# Reading a minibinder's interface with an MmcB family protein

A phenylalanine stands amid a cluster of aromatic side chains near the C-terminal end of the target, an MmcB family DNA repair protein. A two-helix minibinder of 63 residues lies against this cluster and the adjoining helix, strands and loops. All structures and binding effects here are model predictions, not experimental findings.

Target: MKTDLTRQAEKCLWHYTNKMGVFGCFEVTIGWFGKERVDFMTYSTDNTIRCYEIKVTMADLKSSAKQTFLGDYNYLVVTNELWEKIQANPDLKWKYSNQGILIFSELRHNLGITSVKKAKKQNVTLGTRATVLESMVRSLNREVEKFYKVKPFWGLSEEAK

Starting binder: SRRRRRLFRELAIALWRAQVWMQRFLALRAAGAPGSEIEDAFDQLVAYTKRAQSTFRQLKEEL

In silico complex, binder last:
Amino acid sequence: MKTDLTRQAEKCLWHYTNKMGVFGCFEVTIGWFGKERVDFMTYSTDNTIRCYEIKVTMADLKSSAKQTFLGDYNYLVVTNELWEKIQANPDLKWKYSNQGILIFSELRHNLGITSVKKAKKQNVTLGTRATVLESMVRSLNREVEKFYKVKPFWGLSEEAK
Amino acid sequence: SRRRRRLFRELAIALWRAQVWMQRFLALRAAGAPGSEIEDAFDQLVAYTKRAQSTFRQLKEEL
């Protein structure tokens, strides 16, 4: 179950990234291991992949769970408080040295994000790009399927029909 | 290759356009728009979703 703070970060991310030529997906599963899941990922028409990981607690920041920073640019999405704690901790500062830092608004009516550190560009192989796009197409298909509850639109329609 | 680069771009466009139509579909539904407008938006979402699937299939053949 997602916390209210995590939901707020997701709303801010969507608002921040919903621009011309940018496709965004939440909770993108990469591979078949189930532990490679990106909180939010975008693919732009200029072929730029951006990955966003939401961290709202110190436990999230210190977790040894696999992190899927596989984009051309990769970001942490954090509160201002958490960013201050990262800057005060040399081990965390080093751990996230290559990721950009985005601070999201904790106020429900404010969807703002402030970039406080730029992401370093990472080389992304052609195979990784194909895998990301496969996962995104699959995710899109699953979202469309949710609207076919009792009225499948892909079967024989009454018109073609 | 030039074809492969084109397919990556075409796929990204199809995904983005599907997202635009999904947002429009949801907004029309929330506003209580006429059923025909809601269905037209959904048909566009499906069309671009199918285009994304087809384009990705072609891209896999180039890899």
């Amino acid at each position: 179950m997602k916390t209210d703070l995590t939901r707020q970060a997701e709303k801010c991310l969507w608002h921040y990234t919903n621009k011309m030529g940018v496709f965004g997906c939440f909770e993108v599963t990469i591979g078949w291991f189930g532990k490679e899941r990106v909180d939010f990922m975008t693919y732009s028409t200029d072929n730029t992949i951006r990955c966003y990981e939401i961290k709202v607690t110190m436990a999230d920041l210190k977790s040894s769970a696999k992190q899927t920073f596989l984009g051309d640019y990769n970001y942490l999405v954090v509160t201002n408080e958490l960013w201050e704690k990262i800057q005060a901790n040399p081990d965390l500062k080093w751990k996230y040295s290559n990721q950009g830092i985005l601070i999201f608004s904790e106020l429900r009516h404010n969807l703002g994000i402030t970039s406080v550190k730029k992401a370093k560009k990472q080389n992304v192989t052609l195979g990784t790009r194909a895998t990301v796009l496969e996962s995104m197409v699959r995710s899109l298909n699953r979202e469309v399927e949710k609207f076919y509850k009792v009225k499948p639109f892909w079967g024989l329609s009454e018109e073609a029909k | 290759s030039r074809r492969r680069r084109r397919l990556f771009r075409e796929l990204a466009i199809a995904l983005w356009r599907a997202q635009v139509w999904m947002q429009r579909f949801l907004a029309l539904r929330a506003a209580g728009a006429p059923g025909s407008e809601i269905e037209d938006a959904f048909d566009q979402l499906v069309a671009y979703t199918k285009r994304a699937q087809s384009t990705f299939r072609q891209l896999k053949e180039e890899l």

Each trial is compared with the template, meaning the best design so far.

## A12E/L15P/F42Y/L59P

In which direction does A12E/L15P/F42Y/L59P shift affinity?

Prediction: Sharply downward, with no reliable bound structure.

In the template, binder Ala12 rests on target Tyr43 and Thr45, and binder Leu15 on target Phe23 and Val137. A proline in each helix probably disrupts the fold, though the four substitutions cannot be judged separately.

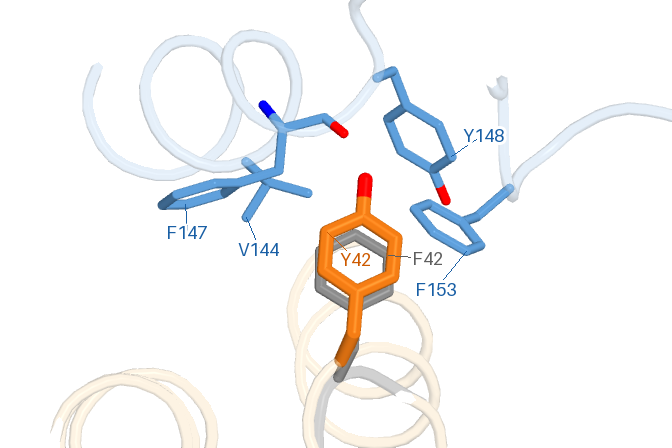
F42Y, overlaid on the earlier design's pose, near target Val144, Phe147, Tyr148 and Phe153, with the old side chain gray, the new orange and target residues blue. Each close-up shows one of several predicted models, with close polar atoms joined by dashes; some don't hold up in repeat predictions, and the text doesn't count them.

## F42Y

What effect does F42Y alone have on binding?

Prediction: Strongly favourable. This variant becomes the template.

Position 42, on the binder's second helix, faces the aromatic cluster. Tyrosine keeps target Phe147 and Tyr148, gives up Val144 and Phe153, and reaches Trp154. Farther away, binder Phe8 gains a backbone hydrogen bond to target Tyr43. The gain may reflect this wider resettling more than the added hydroxyl.

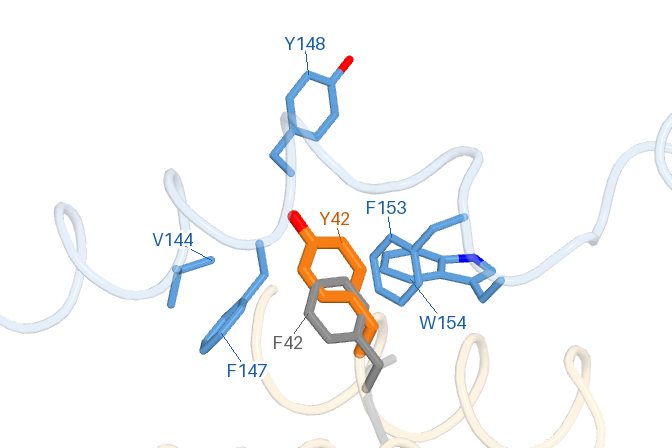
F42Y among target Val144, Phe147, Tyr148, Phe153 and Trp154.

## L15F/E39R

Does L15F/E39R reduce affinity?

Prediction: Yes, it seems to fall steeply.

On the first helix, binder Phe15 keeps leucine's partners, target Phe23, Tyr43 and Val137, and adds Met136 and Leu140. Binder Arg39 meets target Trp154. Extra contacts do not explain a loss; the ring may crowd its pocket, or the charge reversal may be costly.

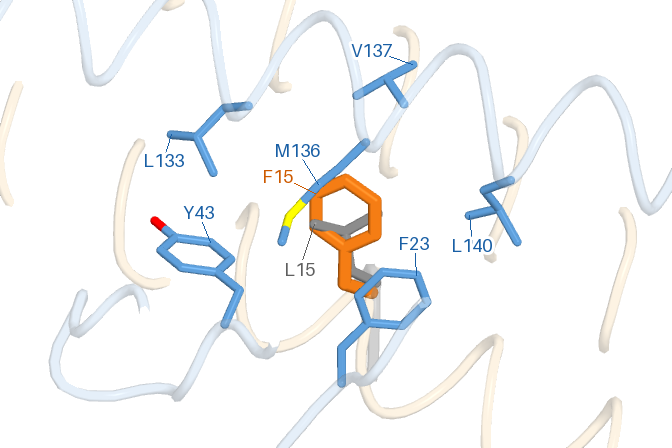
L15F beside target Phe23, Tyr43, Met136, Val137 and Leu140.

## F8L/R9Y/L11D/L15V

Would F8L/R9Y/L11D/L15V bind less well than the template?

Prediction: Yes, far less well, and no dependable complex emerges.

The template's Phe8 lies against target Asn47, Leu126, Arg129 and Leu133, and its Leu11 against target Tyr43 and Leu133. Shrinking binder positions 8 and 15 while putting a charge at 11 plausibly dismantles this largely hydrophobic patch.

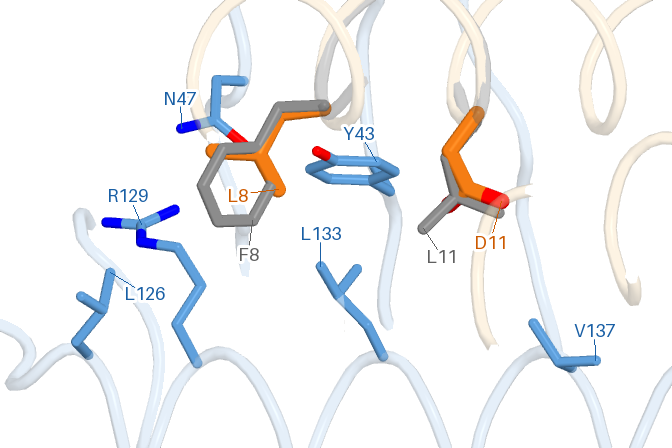
F8L and L11D, overlaid on the earlier design's pose, near target Tyr43, Asn47, Leu126, Arg129 and Leu133.

## Q53K

Which way does Q53K move affinity?

Prediction: Neither way; it is likely about unchanged, and the template stays.

On the second helix, binder Gln53 hydrogen-bonds to target Asn141. Lysine instead lays its long side chain against target Val137 and Asn141, apparently an even trade.

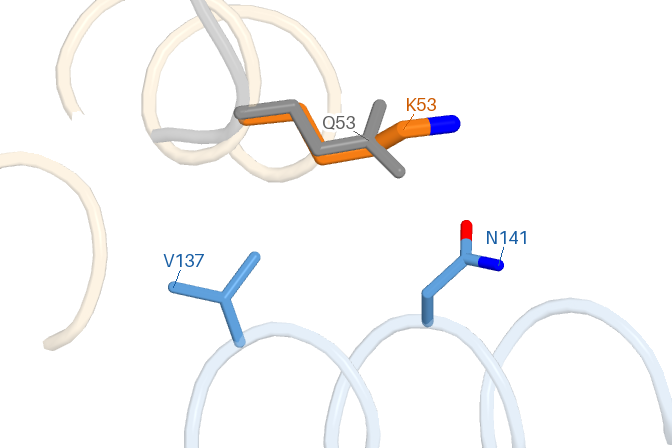
Q53K beside target Val137 and Asn141.

## W16Y/E39F

How does W16Y/E39F affect binding?

Prediction: Very unfavourably.

Binder Tyr16 covers the same target residues as tryptophan, Met20, Gly21 and Val22, but with a smaller ring. Binder Phe39 reaches target Phe153 and Trp154, while binder Tyr42 loses Trp154. Thinner coverage or competition for the cluster could be responsible.

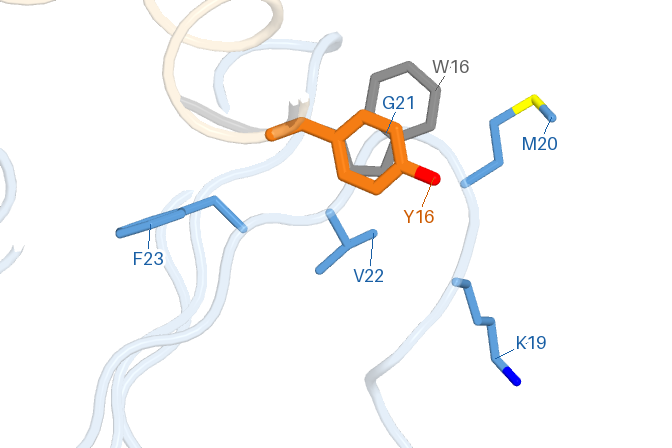
W16Y beside target Met20, Gly21 and Val22.

## F8L/A18P/V46I/F56L

Does F8L/A18P/V46I/F56L weaken binding?

Prediction: Yes, greatly, leaving no trustworthy bound arrangement.

Binder Phe8 and Phe56 both touch target Leu133 in the template, and both lose their rings. Proline replaces binder Ala18, which meets target Leu140 from mid-helix, and may kink the backbone. No single cause is isolated.

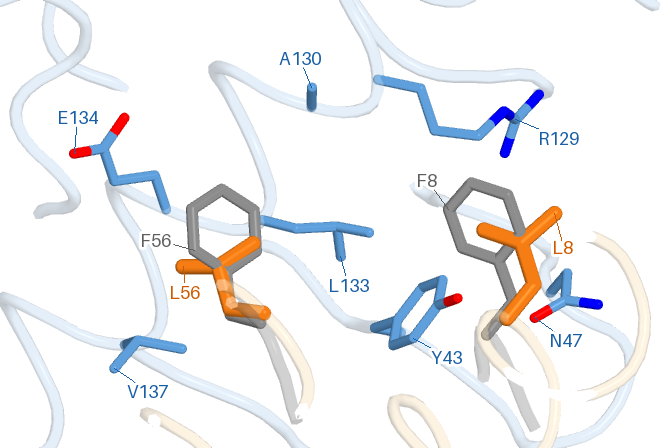
F8L and F56L near target Tyr43, Arg129, Ala130, Leu133 and Glu134.

## Q19I

Would the Q19I variant bind less well than the template?

Prediction: Yes, much less well, without a convincing docked structure.

Binder Gln19, on the first helix, touches target Trp14 and Phe23 and hydrogen-bonds to the backbone of target Val22 and Gly24. Isoleucine's side chain cannot make those bonds, so it likely leaves polar strand atoms without partners.

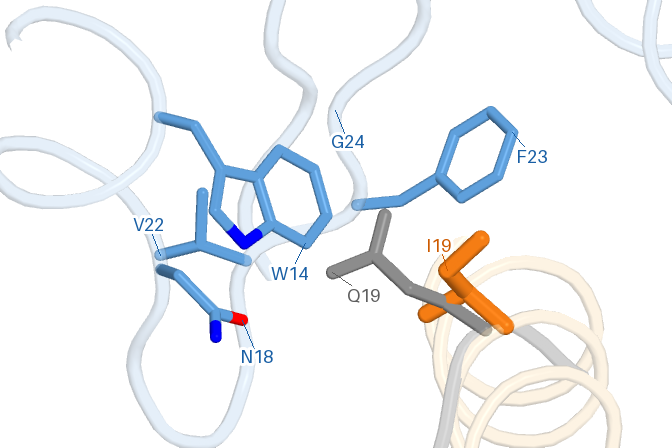
Q19I near target Trp14, Val22, Phe23 and Gly24.

## R29L

In which direction does R29L shift affinity?

Prediction: Downward.

Late in the first helix, binder Arg29 only grazes target Phe147. Leucine contacts target Trp154, and binder Tyr42 gains a hydrogen bond to the target's Val144 backbone. These additions leave the decline unexplained.

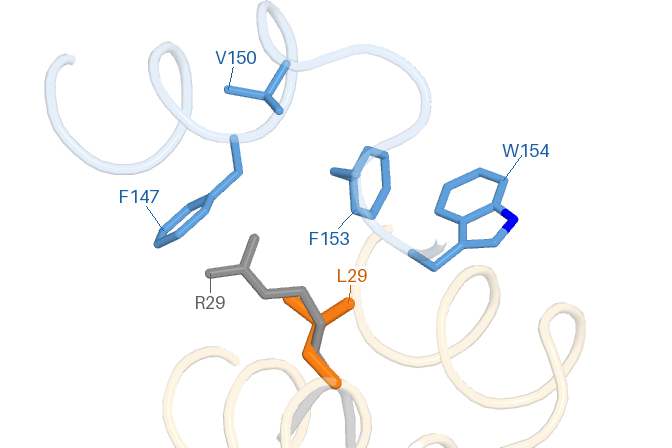
R29L near target Phe147, Val150, Phe153 and Trp154.

## F8R/I13V/S36P/Y42F

What does F8R/I13V/S36P/Y42F do to binding?

Prediction: Binding suffers badly.

Binder Arg8 keeps the backbone bond to target Tyr43, but loses the ring's packing on Leu126 and Leu133 and brings positive charge close to target Arg129. That looks the likeliest cause, since binder Phe42 still fills the cluster and positions 13 and 36 make little or no contact.

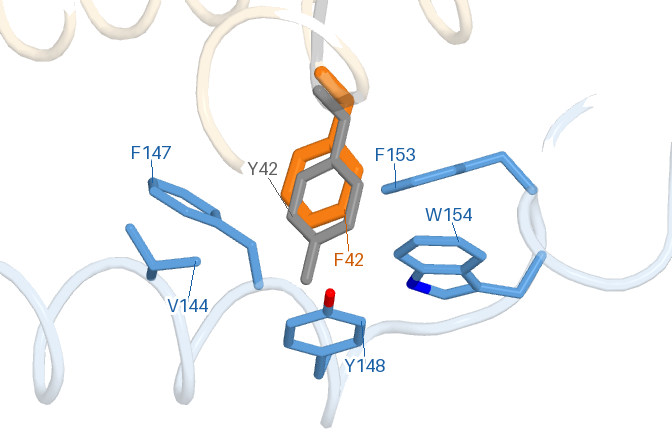
Y42F among target Phe147, Tyr148, Phe153 and Trp154.

## L15Y

Does L15Y reduce affinity?

Prediction: Yes, drastically; no credible complex forms.

Binder Leu15 nestles among target Phe23, Tyr43 and Val137. Tyrosine is probably too bulky for that space, and its hydroxyl is hard to bury. The size argument also fits the earlier variant containing L15F.

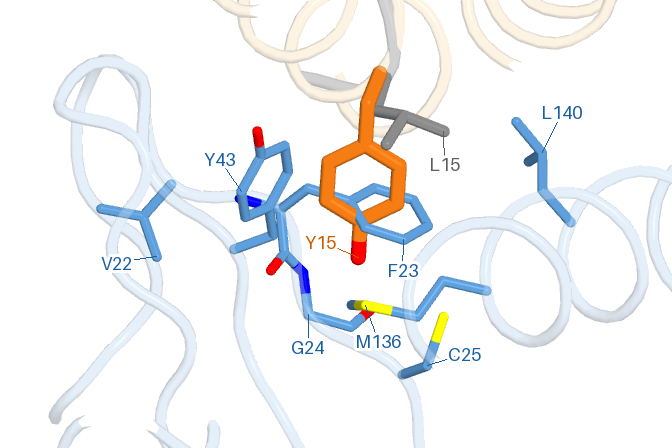
L15Y, overlaid on the earlier design's pose, near target Phe23, Tyr43, Met136 and Leu140.

## R9A

Would the R9A variant bind less well than the template?

Prediction: Yes, less well.

On the first helix, binder Arg9 merely brushes target Thr45, and alanine makes no lasting contact. So small a change in contact hardly accounts for the result.

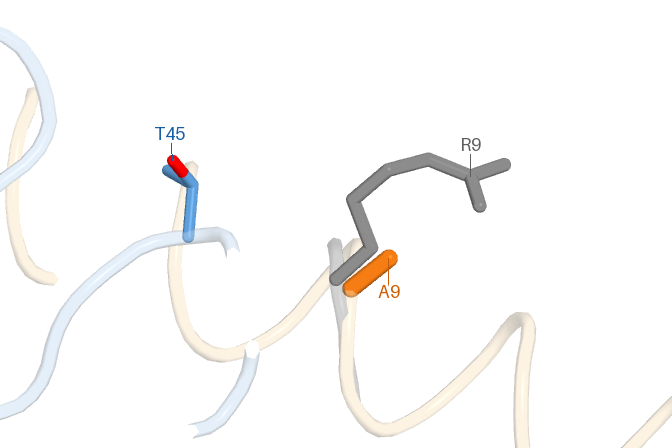
R9A near target Thr45.

## F8H/W16S

Which way does F8H/W16S move affinity?

Prediction: Far downward, with no reliable binding geometry.

Histidine offers a smaller, more polar ring where binder Phe8 meets target Leu126 and Leu133. Serine removes binder Trp16's broad cover over target Met20, Gly21 and Val22. Either loss could loosen the first helix.

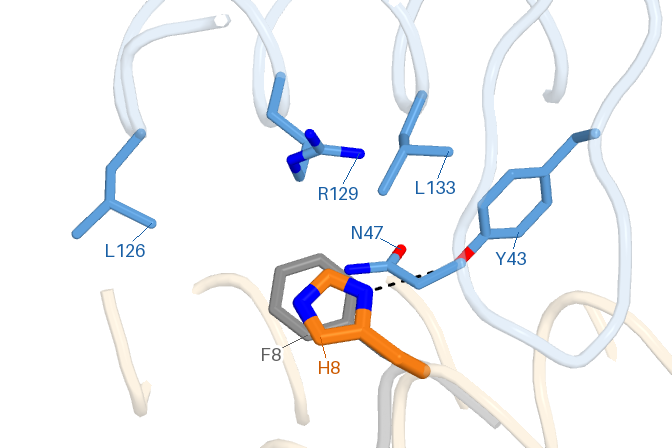
F8H near target Tyr43, Asn47, Leu126, Arg129 and Leu133.

## F25I/Y42F

What effect does F25I/Y42F have on binding?

Prediction: Favourable. The variant becomes the template.

On the first helix, binder Ile25 keeps target Phe147 but releases Phe153. Binder Phe42 takes up target Phe153 and Val144 while leaving Trp154. The two may share the cluster more comfortably, and the tyrosine hydroxyl appears dispensable.

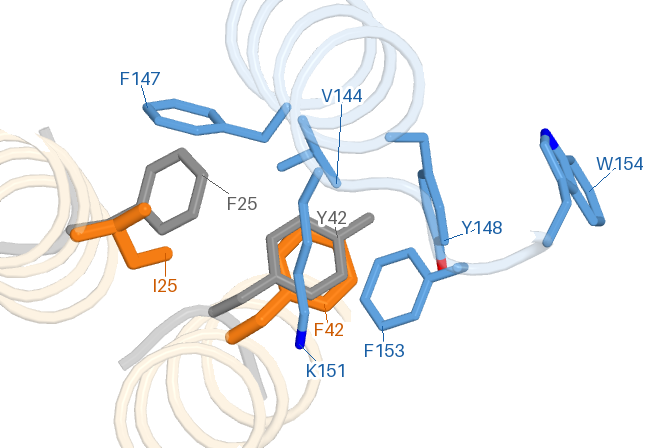
F25I and Y42F near target Val144, Phe147, Tyr148, Phe153 and Trp154.

## L26Q/F56E

Does L26Q/F56E weaken binding?

Prediction: No, affinity seems steady, and the template stays.

Binder Gln26 touches target Phe147 as leucine does. Binder Glu56 trades target Ala130 and Leu133 for Val137 and sits near the like charge of target Glu134. The contacts do not show why this is tolerated.

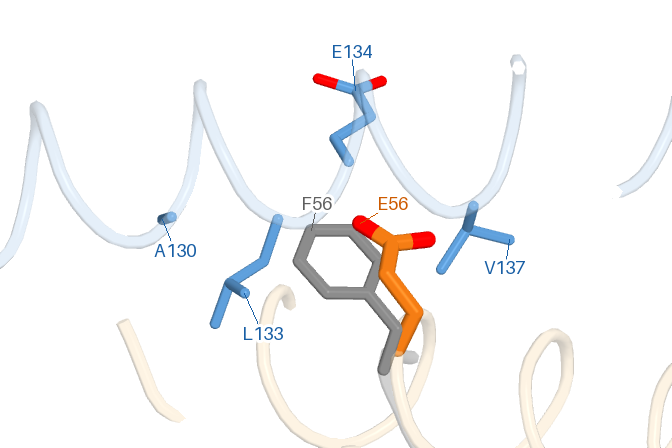
F56E near target Ala130, Leu133, Glu134 and Val137.

## R6Q/I25F/A30E/Q53K

Would R6Q/I25F/A30E/Q53K bind less well than the template?

Prediction: No, it would bind better, and it becomes the template.

Binder Phe25 regains target Phe153. Binder Lys53 now both lies against target Val137 and Asn141 and hydrogen-bonds to Asn141. Binder positions 6 and 30 make no lasting target contact. Q53K alone was neutral in an earlier template, so the credit stays with the combination.

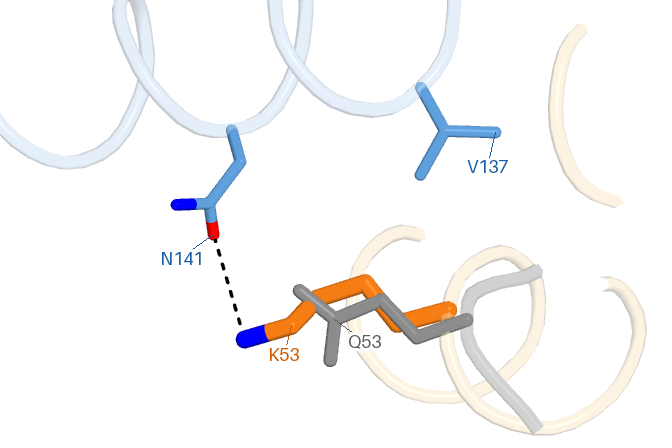
Q53K beside target Val137 and Asn141.

## What the target wants

The best design is this last template: SRRRRQLFRELAIALWRAQVWMQRFLALREAGAPGSEIEDAFDQLVAYTKRAKSTFRQLKEEL

It has a confidently modelled interface and is predicted to bind far better than the start. Positions 25 and 42 are phenylalanine again, so only R6Q/A30E/Q53K remains.

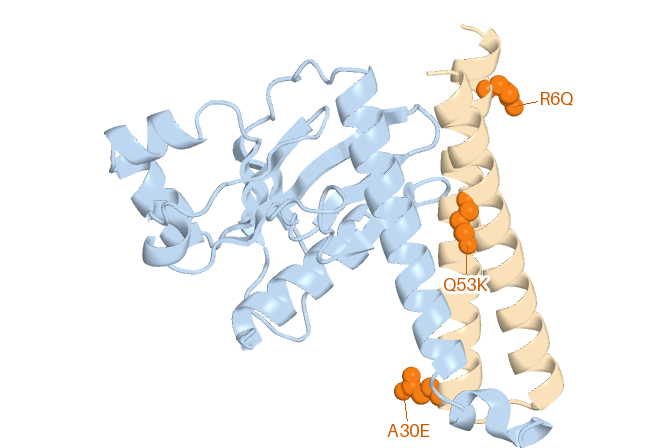
The final complex, with the target pale blue, the binder pale orange and side chains that differ from the start as orange spheres.

The predictions favour a hydrophobic first-helix face with a polar anchor. The clearest evidence supports binder Leu15 against target Phe23 and Val137, and binder Gln19 bonding to the target strand's backbone. Combined substitutions also suggest keeping binder Phe8 and Leu11 around target Leu133, and binder Trp16 over target Met20 to Val22.

At the target's Phe147 cluster, they favour an aromatic ring at binder position 42 and a hydrophobic neighbour at 25, with the better pairing depending on context. Glutamine or lysine at binder position 53 suits target Asn141, while positions 26 and 56 tolerate polar side chains when changed together.

The predictions argue against prolines within the helices, aromatic bulk at binder position 15, positive charge facing target Arg129, and replacing binder Arg9 with alanine or Arg29 with leucine. Added contacts alone are no assurance of better predicted binding.